The binding site on the DjlA N-terminal domain-containing protein, a co-chaperone from Bacteroidota, mixes two kinds of surface. Acidic side chains crowd much of a helical face and call for positive charge or hydrogen-bond donors. Among them lie two arginines, which prefer the opposite, and a few greasy patches that reward snug, nonpolar contact. A binder has to satisfy all three without setting like charges against each other.

The binder was a nanobody, numbered sequentially along the chain shown rather than by an antibody scheme. Both the complexes and the verdicts on binding came from computer modelling; nothing here was measured.

Target sequence: MDYQEFFIETGRLFYAVAMADGEVQPSEQSLILDIIRRNLKELESSSDAFGTANAYYTEFEMERLIDFKVEPIEAFNSFVDFATENLSDISPELRLQLLQMAENVAESWNGVEHSEHDLLERLKKTLGVK

Starting nanobody: QVQLVESGGGLVQAGGSLRLSCAVSGRTVRRYDTGWFRQAPGKEREFVAGIGAYGSRTYVADSAKGRFTISRDNAKNSVYLQMDSLKPEDTALYYCAAVLALPGGDPDNPGNYAYWGQGTQVTVSS

The predicted pose of the binder on its target:
């Protein structure tokens, strides 16, 4: 698995979950990025394979998606395609960490709405997490 | 592995049209920023048109504006370059290129693309 690709697609996932219930204003962008930085920092601390430099790909991709006003479902489907193509390379531990991080992003931004709930259930199925 | 295969090139009279196809295998095309480049004999490879991942955002080089249109068909996992009002100056080998995310969103630099096809020849007769 290419870890640069993994972090880019993780940015697409987090964008989709954050934006599922509406647009993020420019003033709100930094708050969402802070939530993501905190979650990625925990992931980086728990695995030497990722290295600190790789996590910035997630942030840069999210900024790009916000600037381009990409539809949340398009970004989500990109992650689903990536995860499906690479599932055997994503350890069970990493799958649970990804789900937890996506849930943290959804809850931190006005709680979990119905649209975010549907995305999180699709994520569980994609990753094979019970 | 990502593989890109161009098709649709050929010989056409000036003023005519061609549609180039870039078939993508091994990966889902909507995940990638994709571009068309061309190279005439003795010249450097130059950007023609690009389409962003998940994308409605397109870019067309000044030399092709109003004449060329880029599109993507996710069901066929393909990117297309529709070339209208062709000129002898459009004669070149046309390449499809892809990368997961363009650095800084810059479509013009061939060094930013990770995957390349073999090319398809377009020849425009006067």
């Amino acid at each position: 698995m290419d870890y640069q690709e993994f972090f880019i697609e993780t940015g697409r996932l987090f964008y989709a979950v954050a934006m599922a219930d509406g647009e993020v204003q420019p003033s709100e962008q930094s708050l969402i990025l802070d939530i993501i930085r905190r979650n990625l920092k925990e992931l980086e601390s728990s695995s030497d394979a990722f290295g600190t430099a790789n996590a910035y790909y997630t942030e840069f991709e999210m900024e790009r998606l916000i600037d381009f006003k990409v539809e949340p479902i398009e970004a989500f489907n990109s992650f689903v395609d990536f995860a499906t193509e690479n599932l055997s390379d994503i350890s069970p531990e990493l799958r649970l960490q990804l789900l937890q991080m996506a849930e943290n992003v959804a809850e931190s931004w006005n709680g979990v709405e119905h649209s975010e709930h549907d995305l999180l259930e699709r994520l569980k199925k994609t990753l094979g997490v019970k | 592995q990502v593989q890109l295969v161009e098709s649709g090139g050929g010989l056409v009279q000036a003023g005519g049209s061609l549609r180039l196809s870039c078939a993508v295998s091994g990966r889902t095309v909507r995940r990638y920023d994709t571009g068309w480049f061309r190279q005439a004999p003795g010249k450097e490879r130059e950007f023609v048109a690009g389409i962003g991942a998940y994308g409605s955002r397109t870019y067309v080089a000044d030399s092709a504006k109003g004449r060329f249109t880029i599109s993507r068909d996710n069901a066929k996992n393909s990117v297309y370059l529709q070339m209208d009002s062709l000129k002898p100056e459009d004669t070149a080998l046309y390449y499809c290129a892809a990368v997961l995310a363009l650095p800084g969103g810059d479509p013009d630099n061939p060094g930013n693309y990770a995957y390349w096809g073999q090319g398809t020849q377009v020849t425009v007769s006067s």

In the starting model, CDR1 of the binder faced the acids. Its Arg31 formed salt bridges with target Glu5, Glu9 and Glu85, its Arg30 paired with target Asp81, and its Thr28 hydrogen-bonded to Glu85. Binder Asp33 paired with target Arg64. In CDR2, Tyr54 lay over target Arg12, Leu65, Val70 and Glu74, while Arg57 rested on Phe68. Leu100 in CDR3 sat against target Glu5, Ile8 and Arg12. This was the first working design.

The first design carried D33I/L100F, one substitution in CDR1 and one in CDR3. Its predicted affinity was far lower, and the working design stayed as it was. Asp33 had paired with target Arg64, and Leu100 had covered Ile8 while its backbone hydrogen-bonded to Arg12. The variant could not be placed reliably, so its new contacts are unknown. Isoleucine has no charge to offer Arg64, which may have been part of the cost.

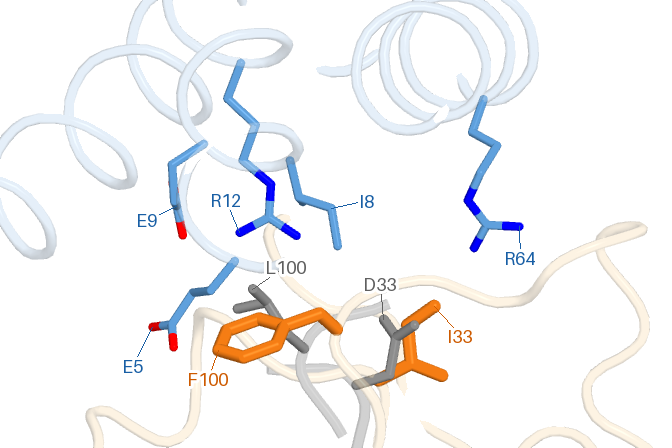
D33I/L100F, with the old side chains in gray, the new ones in orange and target residues Glu5, Ile8, Glu9, Arg12 and Arg64 in blue. Each close-up shows one of several predicted models, with close polar atoms joined by dashes; some don't hold up in repeat predictions, and the text doesn't count them.

The next design combined T28R in CDR1 with Y54D/R57G in CDR2. Predicted affinity fell far below that of the working design, which was kept. Tyr54 had hydrogen-bonded to target Arg12, Glu61 and Arg64, and Arg57 had covered Phe68. Again no dependable placement emerged. Asp54 would bring negative charge near target Glu61 and Glu74, a likely source of repulsion, though the three substitutions cannot be separated.

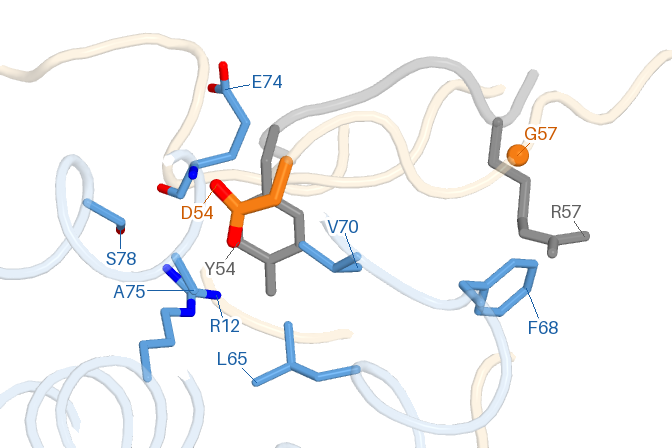
Y54D/R57G near target residues Arg12, Leu65, Phe68, Val70, Glu74, Ala75 and Ser78.

R30H/D33S in CDR1 was then joined to A101M in CDR3. The result was a far lower predicted affinity, and the working design did not change. Arg30 had held a salt bridge with target Asp81, and Asp33 one with Arg64; Ala101 had only grazed Ile8, Arg12, Glu61 and Arg64. The model did not settle on a pose for the variant. Serine cannot replace the charge of Asp33, and histidine is a less dependable positive charge than arginine, so weaker pairing is a plausible reason.

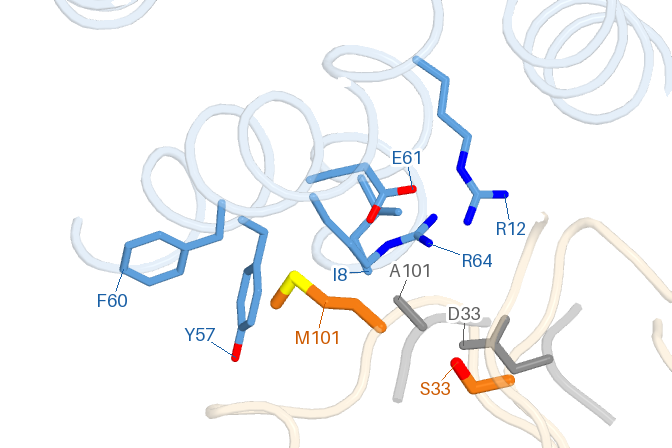
A101M/D33S near target residues Ile8, Arg12, Tyr57, Phe60, Glu61 and Arg64.

Another design changed CDR1 alone, with T28G/R31Y/D33S. It too was predicted to bind far more weakly, leaving the working design in place. Arg31 had been the busiest residue in the loop, bridging target Glu5, Glu9 and Glu85 and lying against Ser78, Asp81 and Phe82. No trustworthy pose replaced that arrangement. Tyrosine lacks the positive charge that suits these acids, which probably contributed, but two other substitutions came with it.

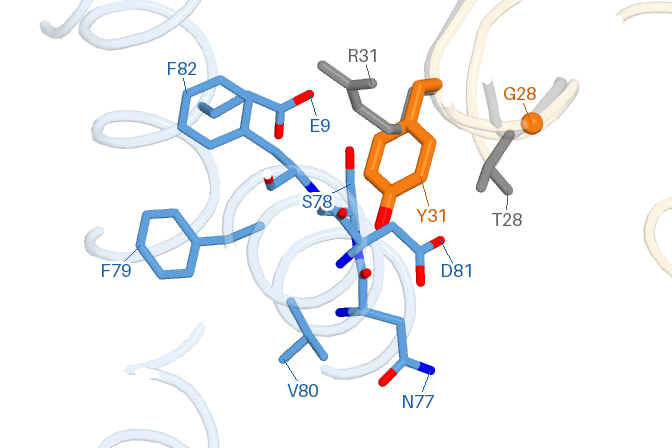
R31Y/T28G, laid onto the earlier design's pose, near target residues Glu9, Asn77, Ser78, Phe79, Val80, Asp81 and Phe82.

D33S returned alongside G52L in CDR2 and A114D in CDR3. Predicted affinity was about the same, so the working design was retained. Ser33 lost the salt bridge to target Arg64 and made no steady contact, whereas Leu52 reached Phe68, which Gly52 had not. Asp114, like Ala114, touched nothing lastingly. The new nonpolar contact may have offset the lost charge pairing, and D33S evidently need not be ruinous in every combination.

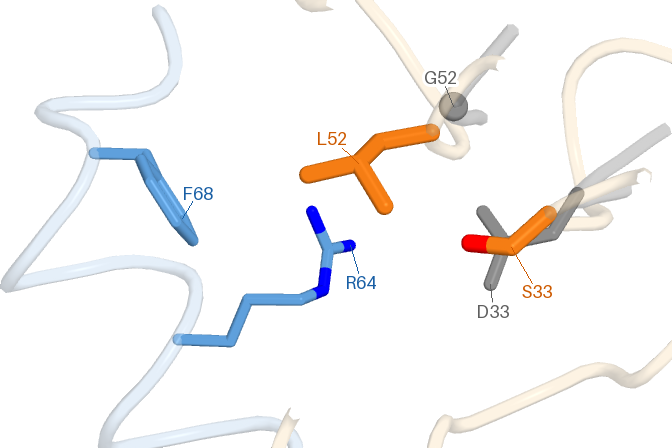
D33S/G52L near target residues Arg64 and Phe68.

The design with Y54A in CDR2 and L100F in CDR3 also came out level with the working design, which was not replaced. Ala54 gave up the hydrogen bonds to target Arg12, Glu61 and Arg64 and kept only light contact around Val70, Glu74, Ala75 and Ser78. Phe100 stayed against Glu5 but lost Ile8 and the backbone hydrogen bond to Arg12. Meanwhile, binder Arg30 gained a salt bridge with target Glu74, and Ala53 a backbone hydrogen bond to Arg64. These gains may have balanced the losses.

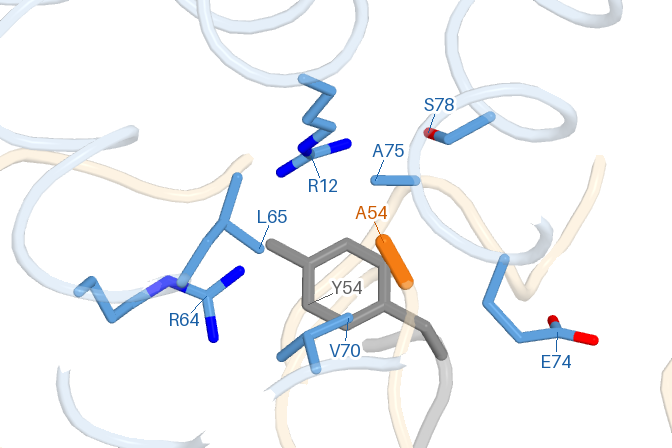
Y54A near target residues Arg12, Arg64, Leu65, Val70, Glu74, Ala75 and Ser78.

T28L/Y32L in CDR1 came with Y59P in CDR2. Predicted affinity was far lower, and the working design held. Thr28 had hydrogen-bonded to target Glu85, while Tyr32 had touched Glu5, and Tyr59 had touched Phe68, only lightly. The variant had no reliable pose. Leucine's side chain cannot hydrogen-bond, which makes it a poor match for acidic neighbors, though Y59P may have mattered as much.

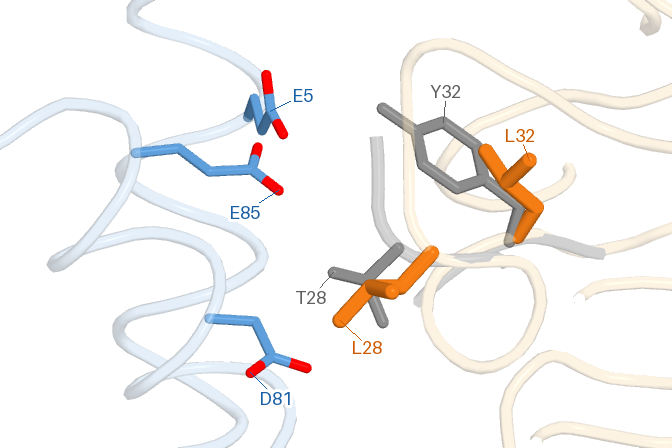
T28L/Y32L near target residues Glu5, Asp81 and Glu85.

T28S in CDR1 was paired with G105E in CDR3. This time predicted affinity was higher, and T28S/G105E became the working design. Ser28 kept its backbone hydrogen bond to target Glu85, while its side chain hydrogen-bonded to Asp81 instead of Glu85. Gly105 had made no steady contact; Glu105 formed a salt bridge with Arg64 and lay against Phe68. Opposite charges meeting at Arg64 offer a sensible explanation, but the two substitutions were not tested apart.

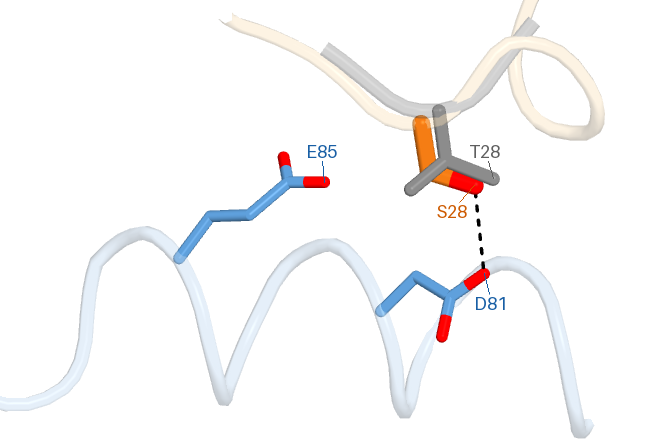
T28S near target residues Asp81 and Glu85.

On that new background, L100Y/P103Y altered two CDR3 positions. Predicted affinity was lower, and the substitutions were not carried forward. Tyr100 stayed against target Glu5 and Ile8 and added a hydrogen bond to Glu9, but the backbone hydrogen bond to Arg12 disappeared. Tyr103 made new contacts with target Ile8, Tyr57, Phe60, Glu61 and Arg64. Elsewhere, binder Arg31 lost its salt bridge with Glu5, a charge pairing whose loss may have outweighed the gains.

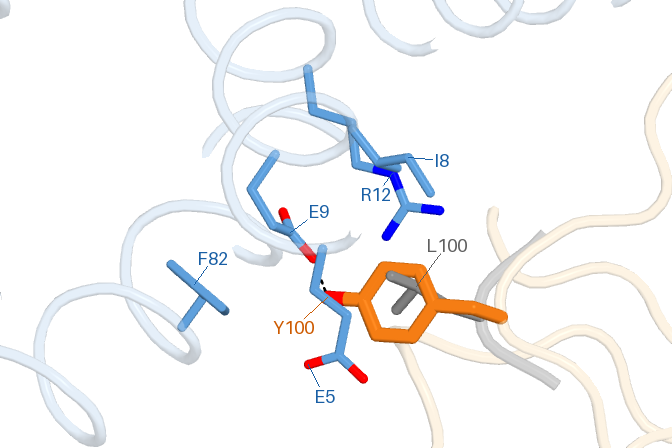
L100Y, tested with P103Y, near target residues Glu5, Ile8, Glu9, Arg12 and Phe82.

L100Y was next combined with G104L, also in CDR3. Predicted affinity was again lower than that of the working design, which remained unchanged. Tyr100 now hydrogen-bonded to target Glu9 and kept the backbone hydrogen bond to Arg12, while Leu104 merely brushed Phe68. Arg31 gained a salt bridge with Asp81, but Ser28 lost its contact with Asp81 and its backbone hydrogen bond to Glu85. Those CDR1 losses may explain the drop, though the contacts are mixed.

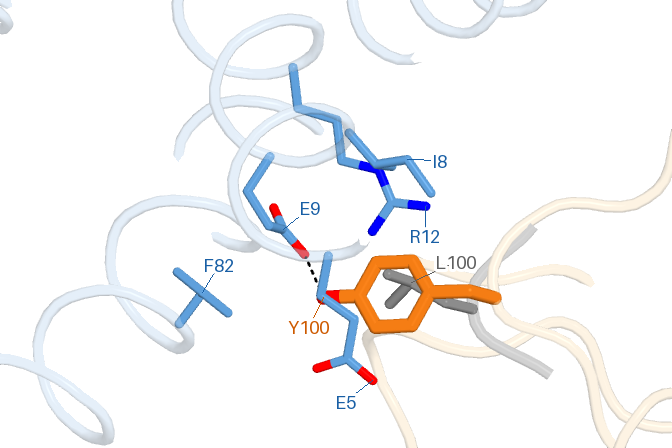
L100Y, tested with G104L, near target residues Glu5, Ile8, Glu9, Arg12 and Phe82.

A three-part CDR3 design, L100Y/P103Y/A114Q, followed. It had lower predicted affinity, so the working design stood. Tyr100 held target Glu5, Ile8, Glu9 and Arg12, and Tyr103 again spread across Ile8, Tyr57, Phe60, Glu61 and Arg64. Gln114 made no steady contact, just as Ala114 had not. Ser28 lost its backbone hydrogen bond to Glu85, and Arg30 its contact with Asp81. The new contacts in CDR3 do not explain the weaker prediction.

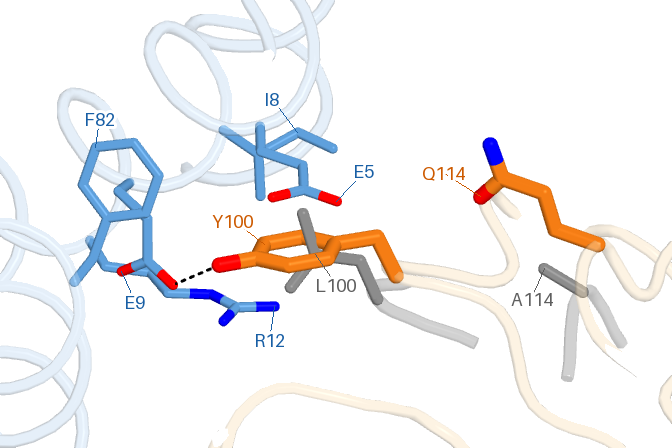
L100Y/A114Q near target residues Glu5, Ile8, Glu9, Arg12 and Phe82.

L100Y/G104L was then tried with N109D, all in CDR3. The prediction was for lower affinity, and nothing was carried forward. Tyr100 made the same hydrogen bonds to target Glu9 and, through its backbone, Arg12. Neither Leu104 nor Asp109 found a steady partner. Ser28 lost both its side-chain hydrogen bond to Asp81 and its backbone one to Glu85, so poorer polar contact in CDR1 is one possible reason.

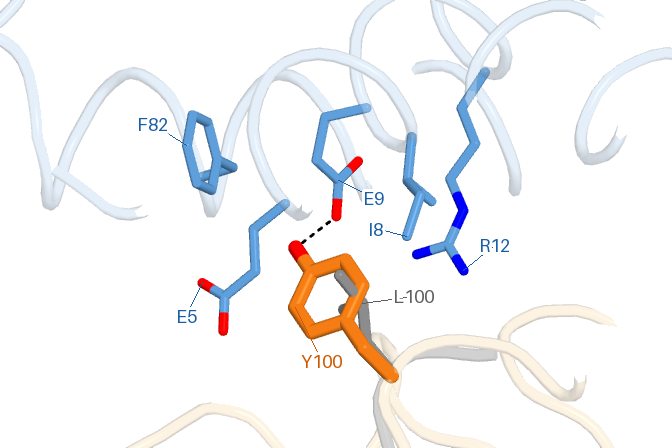
L100Y, tested with G104L/N109D, near target residues Glu5, Ile8, Glu9, Arg12 and Phe82.

R30K in CDR1 was combined with L100A in CDR3. Predicted affinity was far lower, and the working design was kept. Ala100 still met target Glu5 and Ile8 and retained the backbone hydrogen bond to Arg12. Lys30, however, made no steady contact, whereas Arg30 had bridged Asp81 and covered Asn77 and Ser78. Lysine is also positively charged, so charge alone does not explain the loss, and the smaller Ala100 may have contributed.

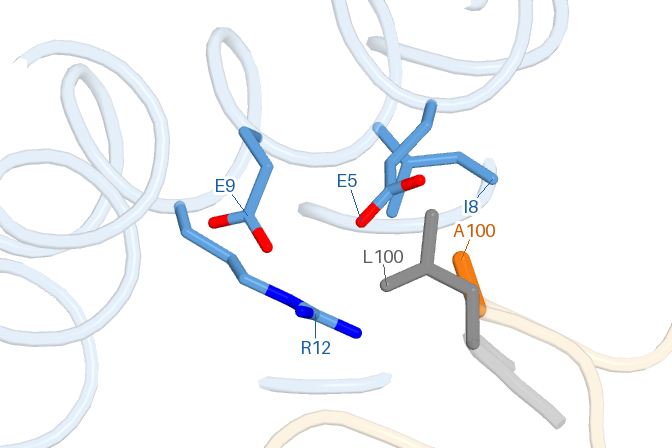
L100A, tested with R30K, near target residues Glu5, Ile8, Glu9 and Arg12.

S28L, R57M and G104L placed one substitution in each CDR. Their combination had far lower predicted affinity, so the working design persisted. Leu28 still touched target Asp81 but lost the hydrogen bonds to Asp81 and Glu85. Met57 stayed against Phe68 without Arg57's hydrogen bond to that residue's backbone, and Leu104 made no steady contact. Arg30 also came away from Asn77, Ser78 and Asp81. Replacing polar groups with nonpolar ones beside acids probably hurt.

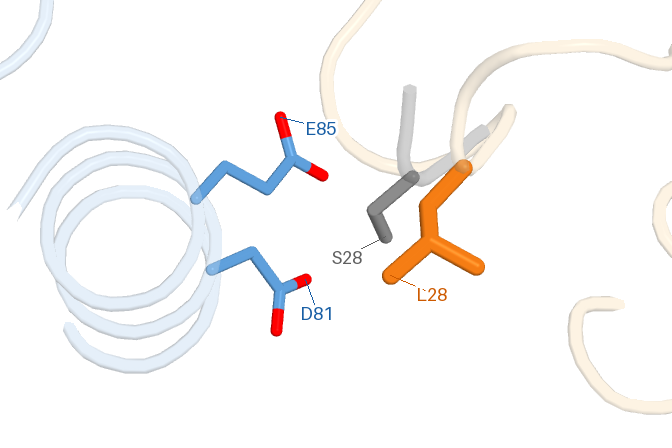
S28L near target residues Asp81 and Glu85.

S28I in CDR1 was tested with A53G in CDR2. Predicted affinity was far lower once more, and the working design was unchanged. Ile28 rested against target Asp81 and Glu85 and kept the backbone hydrogen bond to Glu85, but lost the side-chain hydrogen bond to Asp81. Gly53 gave up a faint contact with Arg12, and Arg30 lost its contacts with Ser78 and Asp81. A nonpolar side chain facing two acids is a likely, though unisolated, weakness.

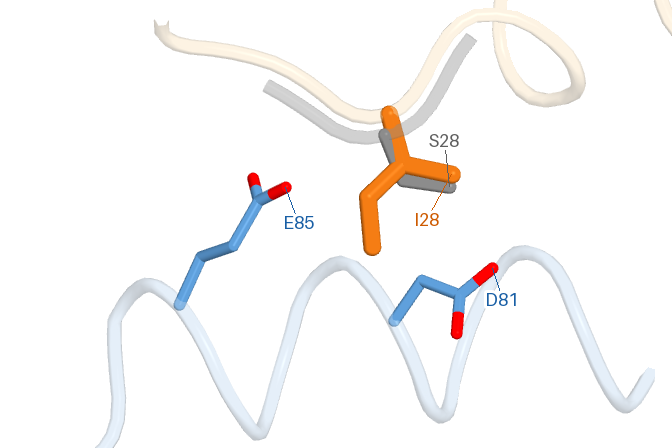
S28I near target residues Asp81 and Glu85.

L100Y/P103Y/G104L brought three CDR3 substitutions together. Predicted affinity was higher, and the trio was carried into the working design. The nanobody shifted on the target. Tyr100 contacted target Glu5, Ile8 and Glu9, with a hydrogen bond to Glu9; Tyr103 lay on Phe68, its backbone hydrogen-bonded to Arg64. Leu104 only skimmed Arg64. Ser28 exchanged its Asp81 contacts for a side-chain hydrogen bond to Glu85, and Arg27 gained a salt bridge with Asp2. Both L100Y/P103Y and L100Y/G104L had been predicted to be weaker than the same parent, so the benefit appears to depend on the combination, perhaps through the shifted pose.

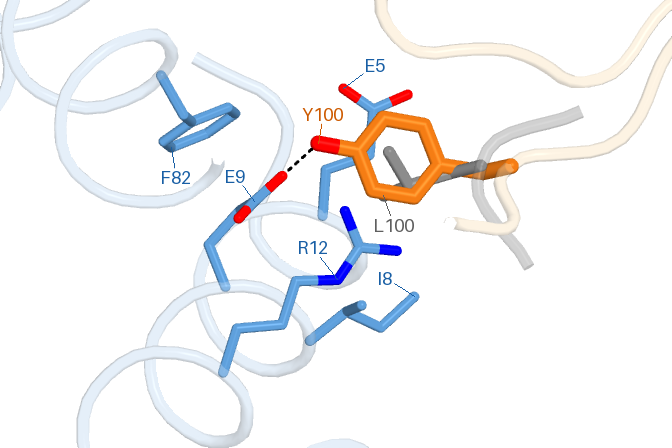
L100Y, tested with P103Y/G104L, near target residues Glu5, Ile8, Glu9, Arg12 and Phe82.

That was the best design overall, carrying T28S/L100Y/P103Y/G104L/G105E relative to the start. Its predicted affinity was far higher than the starting nanobody's, and its modelled interface was moderately confident.

Best design: QVQLVESGGGLVQAGGSLRLSCAVSGRSVRRYDTGWFRQAPGKEREFVAGIGAYGSRTYVADSAKGRFTISRDNAKNSVYLQMDSLKPEDTALYYCAAVYALYLEDPDNPGNYAYWGQGTQVTVSS

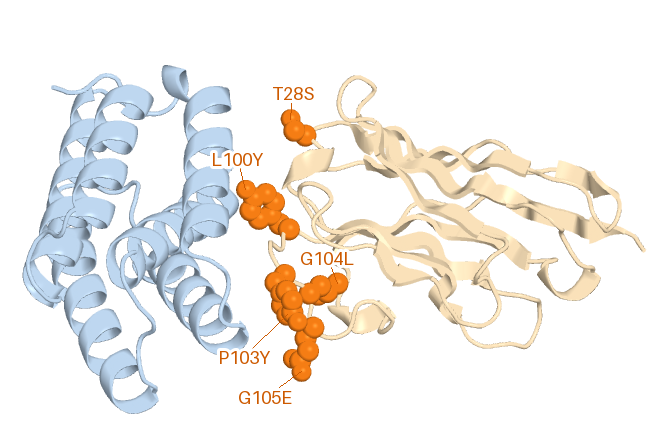
The whole final complex, with the target in pale blue, the binder in pale orange and the side chains that differ from the start as orange spheres.

What the predictions favor is a positively charged CDR1 set against the target's acids. In the final model, binder Arg27 paired with Asp2 and Glu5, while Arg30 and Arg31 both paired with Asp81 and Glu85. Arginine looks worth keeping at 30 and 31: R30H, R30K and R31Y appeared only in designs with far lower predictions, although always with other substitutions. Position 28 seems to suit a small hydroxyl side chain. Serine was part of an improvement, while glycine, arginine, leucine and isoleucine all came in designs that fell far behind. Tyr32, hydrogen-bonded to Glu5 in the final model, is also a reasonable residue to leave alone.

In CDR3, an aromatic residue that can also hydrogen-bond suited position 100, beside Ile8 and Glu9, but only alongside both Tyr103 and Leu104. Tyr103 covered Phe68, as did Glu105, and Leu102 lay against Arg12 and Ala75. Glu105 entered with T28S, so its own share is unknown. Position 54 tolerated alanine in one combination, while aspartate featured in a poor one; Tyr54 hydrogen-bonded to Asp81 in the final model. Position 33 is less clear, since D33S appeared both in designs with far lower predictions and in one that held level.

The things to avoid are nonpolar side chains at position 28, added negative charge near the target's acids, and the assumption that a new contact guarantees a gain. Several CDR3 designs gained contacts yet were predicted to bind less well, so substitutions in that loop are best judged together, along with their effect on CDR1.